A phenylalanine on a target helix, flanked by valine and leucine, offers a greasy foothold at this site on the DGQHR domain from Enterobacteriaceae. All structures and binding changes here are computed rather than measured.

Target: MQLLAWNIGNGDVDCFVTVMNAKHLFNITEVSRAAENPTEGYQRLLSDKRAKSIAAYLDEGNIIPGAIILSTKEGCNLNYDSKNNSLDFEDLASKLFVIDGQHRLYGASKSEKDILLPVCIFSGLNLKQEVQYFLDINSNQSWRAKNITN

Starting minibinder: MTKEEAIKILKEVLNDPEKGREIEEENPEAAKEFKEEVEKMSVSDFFFFLDSIDEPSLAQLIGLILFIEEIQEQ

Here is the predicted structure of the unmutated complex.
């Protein structure tokens, strides 16, 4: 797939900013597979409640600010053409996972509307960096913003 | 404990392996209980689980610490 995107990275780490359809994004990320494994009943139930609340908020015509933050999995080959601002995914199946915004993504995918989401895709992170970004993002979010996206 | 308190501890453990070991040694039964489950966890499982919890228990916190210790060995 090809996307219009801008690299806001720092030379060591790429970070591609783009916009994606929520249903499409949900089908190509790790979030959808976590919803398919019901071994933790409370975990699955809690995710559904948050997602339905978010979907209802979007169905009312509201906007949820804040990007979905993703990282590439091993074997995800991104090709970026800076001349045309074109980001190409050569393999679509499950090559991305969500660092932040997984309930927003899941909820937006369940909306009756076609929802476009702002997206940041990190490429080139190692596992420690991914966990560090996740923890940093989740420690710095405002309490009010979290309540909206719950 | 609050999620914010748990995340603060997890950040400390990520950047200081001795901190994780100290907490694990103070809670040996919880550490033993979750060891096999942590070996099966992906990073996506870790993110999904932590994001889904509002008020982590001590046992849940220990499990998350064990995951961080696994990634520090790599």
């Amino acid at each position: 797939m090809q996307l219009l995107a801008w690299n806001i990275g720092n030379g060591d780490v790429d970070c591609f900013v783009t916009v994606m359809n929520a249903k499409h994004l949900f089908n190509i990320t790790e979030v959808s597979r976590a919803a398919e494994n019901p071994t933790e009943g409370y975990q699955r139930l809690l995710s559904d409640k948050r997602a339905k609340s978010i979907a209802a908020y979007l169905d009312e015509g509201n906007i949820i600010p804040g990007a979905i933050i993703l990282s590439t999995k091993e074997g995800c080959n991104l090709n970026y053409d800076s001349k045309n601002n074109s980001l190409d995914f050569e393999d679509l199946a499950s090559k991305l996972f969500v660092i932040d915004g997984q309930h927003r993504l899941y909820g937006a995918s369940k909306s009756e509307k076609d929802i476009l989401l702002p997206v940041c895709i990190f490429s080139g992170l190692n596992l420690k960096q991914e966990v560090q970004y996740f923890l940093d993002i989740n420690s710095n979010q405002s309490w009010r913003a979290k309540n909206i996206t719950n | 404990m609050t999620k914010e308190e748990a995340i603060k501890i997890l950040k400390e453990v990520l950047n200081d392996p001795e901190k994780g070991r100290e907490i694990e040694e103070e809670n040996p039964e919880a550490a033993k209980e979750f060891k096999e489950e942590v070996e099966k966890m992906s990073v996506s499982d870790f993110f999904f689980f932590l994001d889904s919890i509002d008020e982590p228990s001590l046992a849940q916190l220990i499990g998350l610490i064990l995951f961080i210790e696994e990634i520090q060995e790599q």

Initially, binder helices 1 and 4 cover target V131, F134 and L135, with helix 4 also reaching strand residues F97 and I99. Each design mutates the baseline, the best binder so far, which changes only when beaten.

## Design 1

Does F46L+F49W+S52A give the target a stronger partner than the baseline?

Prediction: No, a weaker one.

All three lie in helix 4. Binder F46 rests on target V131, while F49 and S52 only graze the target. Leucine may cover the valine less well, but no dependable pose emerges to show this.

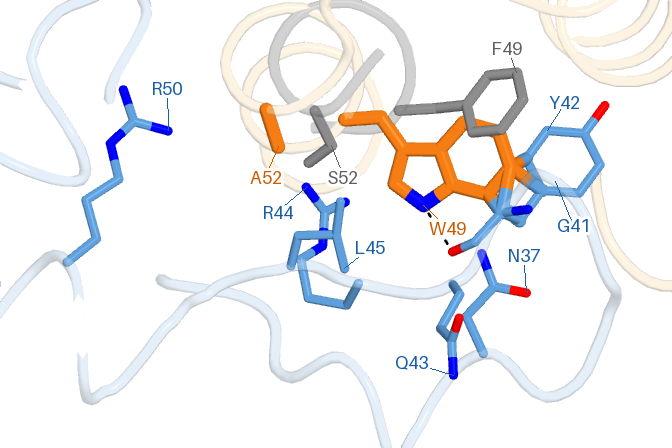
F49W and S52A near target Y42 and R50, with old side chains gray, new ones orange and target residues blue. Here and below, any dashes link polar atoms that lie close in one sampled model; the text counts only contacts that most of the models share.

## Design 2

Does I7D+F46H+S52D+I53G improve recognition of the target?

Prediction: No, recognition worsens greatly.

Binder I7, in helix 1, lies against target L135, N138 and S139. Putting charge there and a polar ring at 46 plausibly spoils two hydrophobic contacts, though the new arrangement is uncertain.

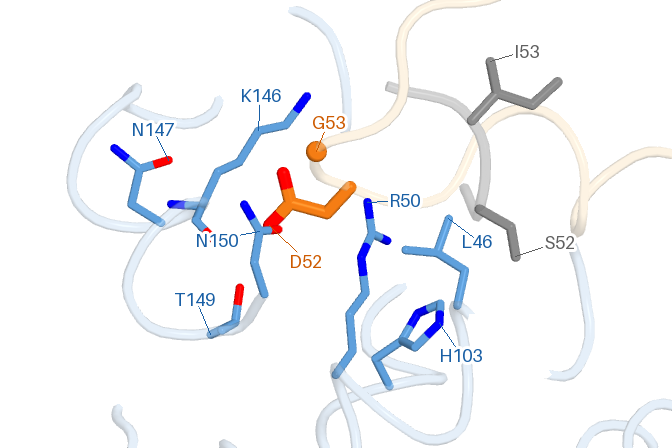
S52D and I53G, overlaid on the earlier pose, near target L46, R50 and H103.

## Design 3

How does K11V+F46K+F48T affect the thermodynamic favourability of binding?

Prediction: It goes down.

Valine cannot reproduce binder K11's salt bridge to target D136 or its hydrogen bond to S139. Lysine also brings charge to a position facing target V131. Without a reliable pose, either is only a suspect.

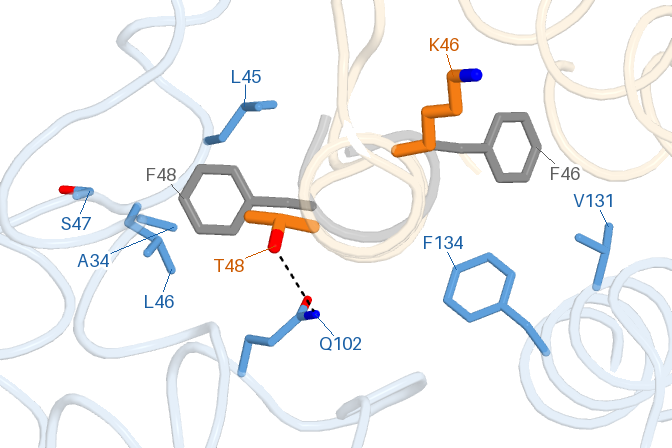
F48T and F46K near target A34, Q102 and V131.

## Design 4

How is binding affected by K11E+N15F+F47M?

Prediction: Negatively.

Glutamate could repel target D136, and phenylalanine cannot keep binder N15's hydrogen bond to target Q132. Flexible methionine replaces a ring nestled among target F97, I99 and F134. The resulting contacts are unresolved.

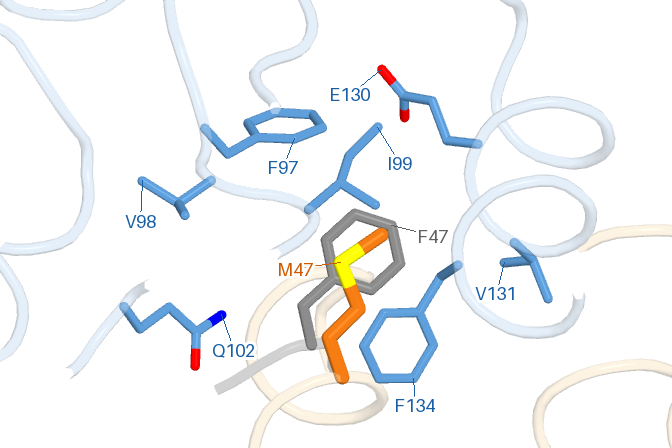
F47M among target F97, I99 and F134.

## Design 5

What happens to binding with L10V+K11M+F46Q+D51Q?

Prediction: It gets much weaker.

Both salt bridges, binder K11 to target D136 and binder D51 to target R50, lose a charged partner. Shortening L10 may also uncover target L135, although the binder cannot be placed reliably.

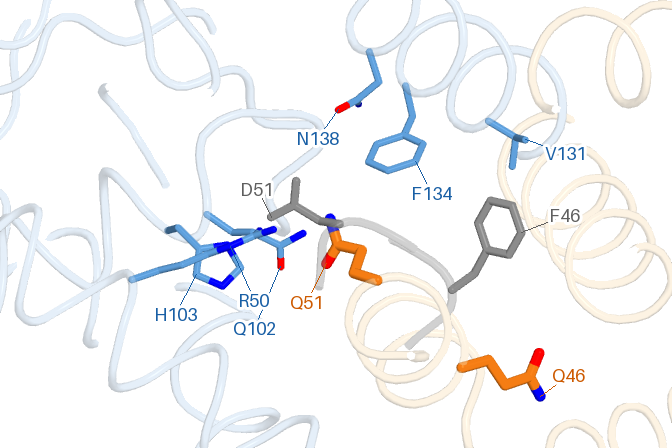
D51Q and F46Q, overlaid on the earlier pose, near target R50, H103 and V131.

## Design 6

Is the binder with D45E+F48N+Q72L a stronger partner than the baseline?

Prediction: Yes, a stronger one.

The longer E45 reaches target Y42. Binder N48 trades ring packing for a hydrogen bond to target Q102 and contact with L45. In helix 5, L72 newly meets target K128, whose hydrocarbon stem suits leucine. Any could contribute, and all three enter the baseline.

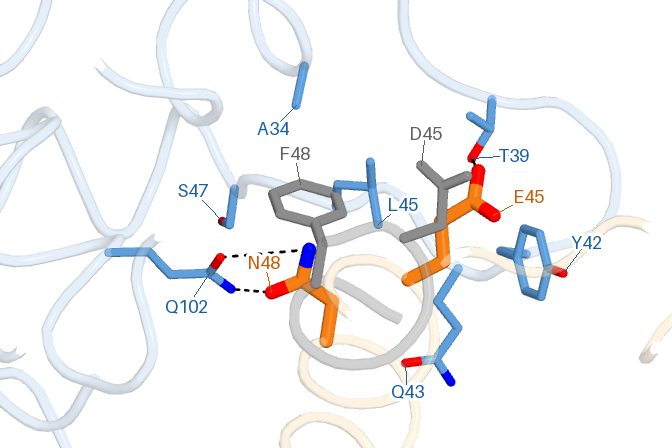
F48N and D45E near target Y42, L45 and Q102.

## Design 7

Does E37Q+F46H+L50I confer better recognition?

Prediction: No, recognition worsens.

Binder E37 only brushes target Y42, and isoleucine keeps position 50 hydrophobic beside target F134. Histidine facing target V131 seems the likelier problem, but no clear pose confirms it.

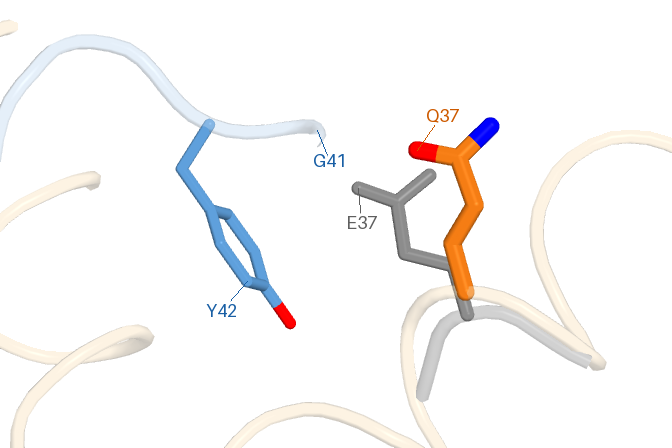
E37Q, overlaid on the earlier pose, near target G41 and Y42.

## Design 8

How does the favourability of binding respond to K11N+L14V+E45M?

Prediction: It drops sharply.

Asparagine cannot form a salt bridge with target D136, and valine may fall short of target K128, V131 and Q132, which binder L14 spans. The new contacts, including M45's, remain unknown.

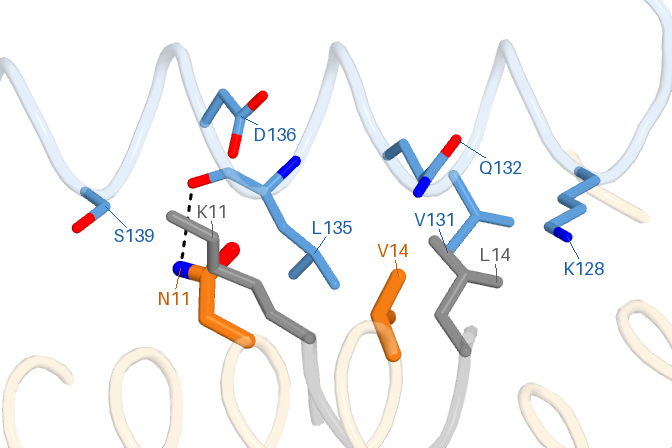
K11N and L14V near target V131, Q132 and D136.

## Design 9

How does binding fare with I7Q+F46Y+D51G?

Prediction: Much worse.

Glutamine brings polarity to target L135, tyrosine adds a hydroxyl near target V131, and glycine may loosen binder helix 4. No trustworthy pose separates these possibilities.

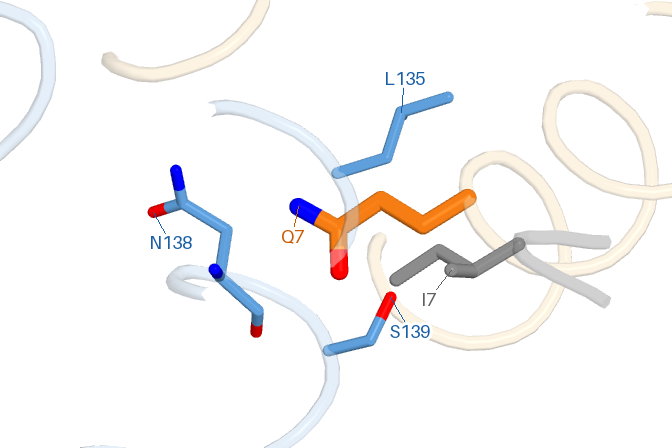
I7Q near target L135, N138 and S139.

## Design 10

What happens to binding if we go with E4L+N48D+I71L?

Prediction: It is roughly unchanged.

Binder L4 gains contact with target S139, D48 loses the hydrogen bond to target Q102, and L71 preserves packing against target L127 and V131. Gains and losses may cancel. The baseline stays.

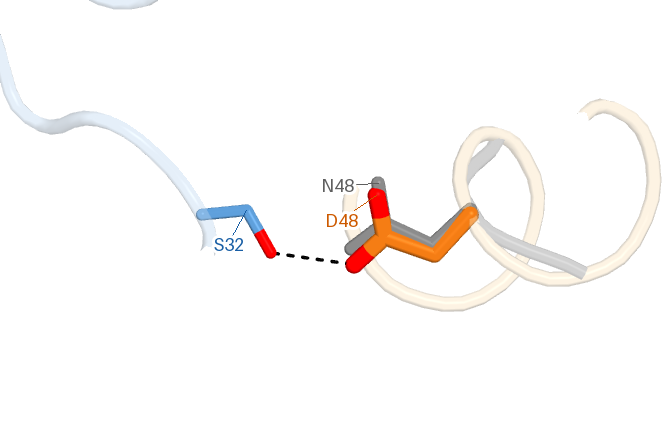
N48D near target S32, with the old binder overlaid on the new pose.

## Design 11

Does L50F+D51N+I71F make a stronger partner for the target?

Prediction: No, a weaker one.

Binder L50 already meets target F134, and I71 meets target L127 and V131, while D51 makes little contact in this baseline. Larger rings might crowd the first two spots, but the pose is too uncertain to tell.

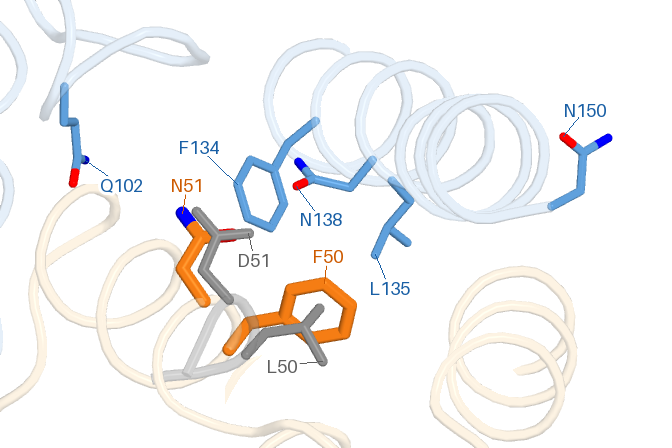
D51N and L50F near target Q102, F134 and N138.

## Design 12

Is recognition improved by E37K+S44P+F47V+L50I?

Prediction: Yes, it improves.

Binder P44 and V47 keep contact with target F97, and V47 and I50 with target F134; K37 has no steady partner. The smaller V47 touches fewer residues, yet binder V43 gains target L127 and V131. Perhaps helix 4 seats better, with proline steadying its start. All four are carried forward.

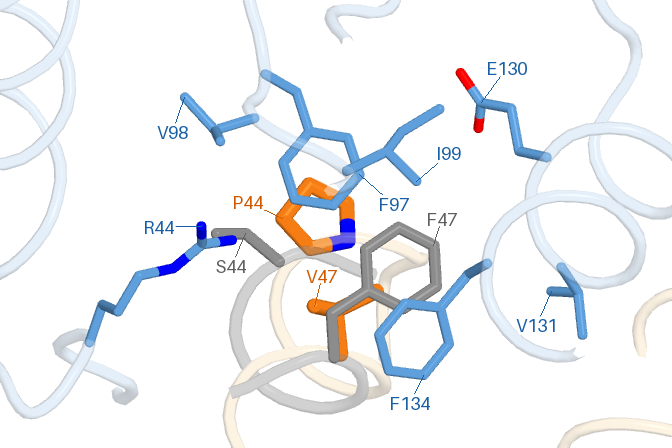
F47V and S44P near target F97, I99 and F134.

## Design 13

What does V43I+E45R+F49H do to the thermodynamic favourability of binding?

Prediction: It falls steeply.

Binder V43 fits among target F97, L127 and V131, where extra bulk may intrude. Histidine makes the ring against target Y42 more polar, and position 45 reverses charge. No settled pose identifies the cause.

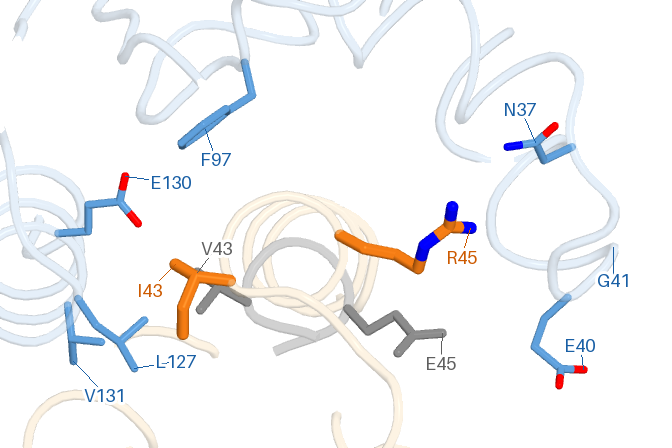
V43I and E45R near target E40, F97, L127 and V131.

## Design 14

How is binding affected by E45A+F49L+L72Y?

Prediction: Negatively.

Binder L49 loses the phenylalanine's contact with target Y42, and A45 merely skims that ring. Y72 adds a hydrogen bond to target K128, apparently too little to compensate.

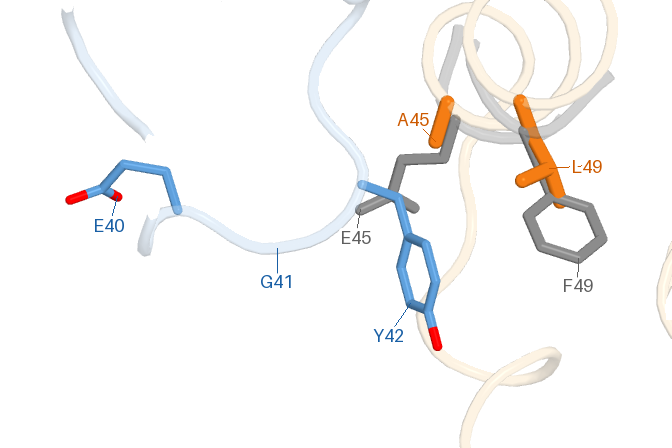
E45A and F49L near target E40 and Y42.

## Design 15

What becomes of binding with M41F+E45G+V47R+N48S?

Prediction: It weakens greatly.

Of these binder positions, only V47 has firm contacts, with target F97 and F134. Arginine there could bury a charge, while glycine may destabilize helix 4. Both are inferences without a dependable pose.

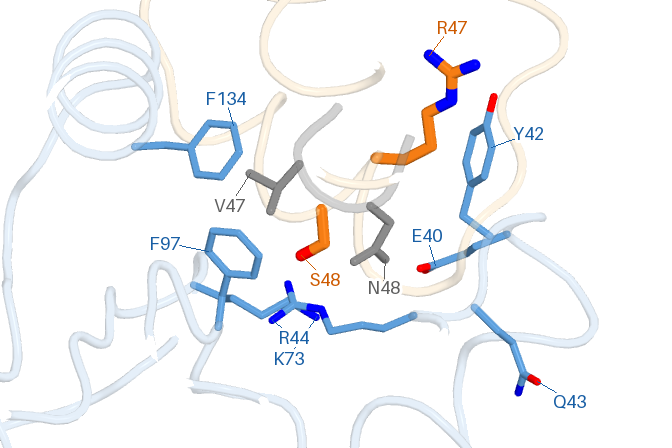
N48S and V47R, overlaid on the earlier pose, near target R44, F97 and F134.

## Design 16

Does K11R+D51S+I53N offer the target a stronger partner than the baseline?

Prediction: Yes, a far stronger one.

Binder R11 keeps lysine's bonds to target D136 and S139 and adds packing against S139, plausibly through its broader tip. Small S51 settles against target Q102, while N53 has no steady contact. Elsewhere, binder F34 meets target Y42 and binder K37 pairs with target E40. The credit cannot be divided, and all three join the baseline.

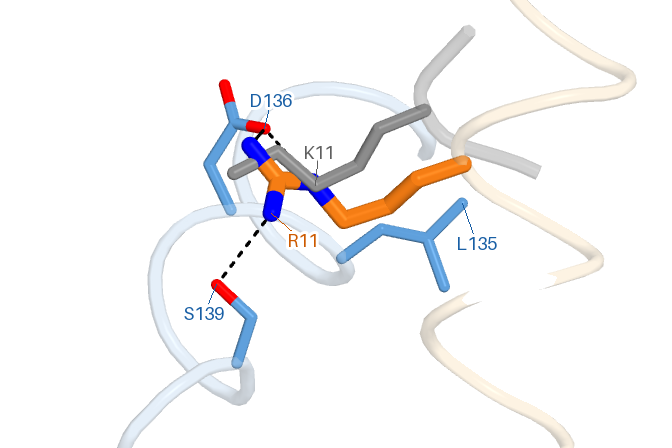
K11R near target L135, D136 and S139.

## Design 17

Does R11K+E45D+F67L confer improved recognition?

Prediction: No, recognition worsens greatly.

Binder K11 retains the salt bridge to target D136 but loses S139. The shorter D45 gives up glutamate's hydrogen bonds to target T39, and L67 loses a faint contact with target V131. The pose shifts, suggesting that preserving charge is not enough.

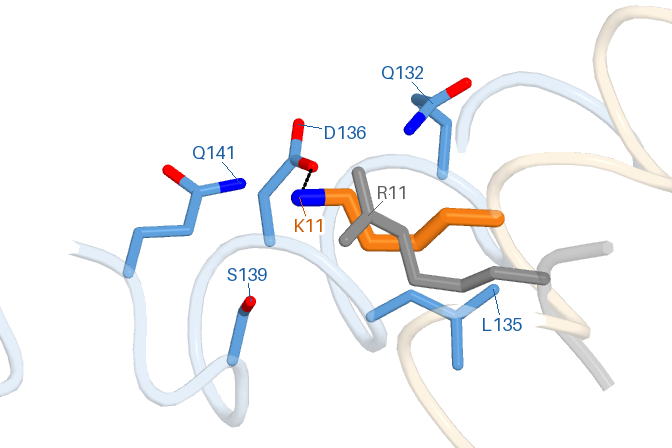
R11K near target L135, D136 and S139.

## What this target wants

Design 16 is the best overall, predicted to bind far better than the start.

Final binder: MTKEEAIKILREVLNDPEKGREIEEENPEAAKEFKEKVEKMSVPEFVNFISSNDEPSLAQLIGLILFIEEILEQ

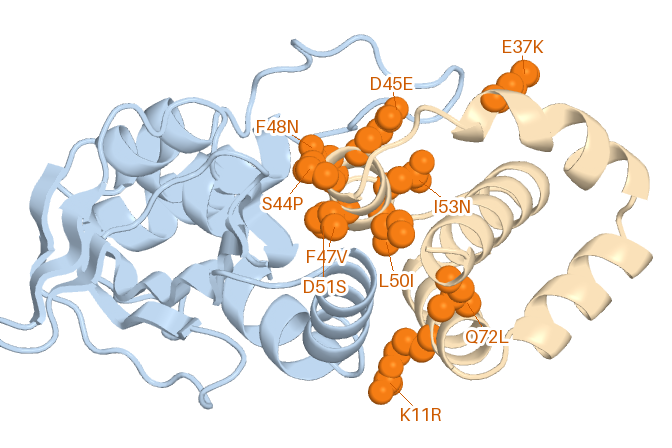
The final complex, target pale blue and binder pale orange, with side chains that differ from the start as orange spheres.

Because mutations came in groups, individual preferences are inferences. The predictions favor hydrophobic binder I7, L10 and L14 along target L135 and V131, and compact V43, P44, V47 and I50 across target F97 and F134. Binder F46 covers target V131, F134 and L135; every design replacing it fares worse. Binder I71 and L72 extend this cover to target L127 and K128.

At the rim, the predictions favor a long cation, R11, for target D136 and S139; E45 reaching target T39; neutral, polar N48 and S51 beside target Q102; and aromatic F34 and F49 against target Y42. They argue against charge or polarity in the hydrophobic center, bulkier residues at binder 43, 50 or 71, glycine in helix 4, and losing the positive charge at binder 11.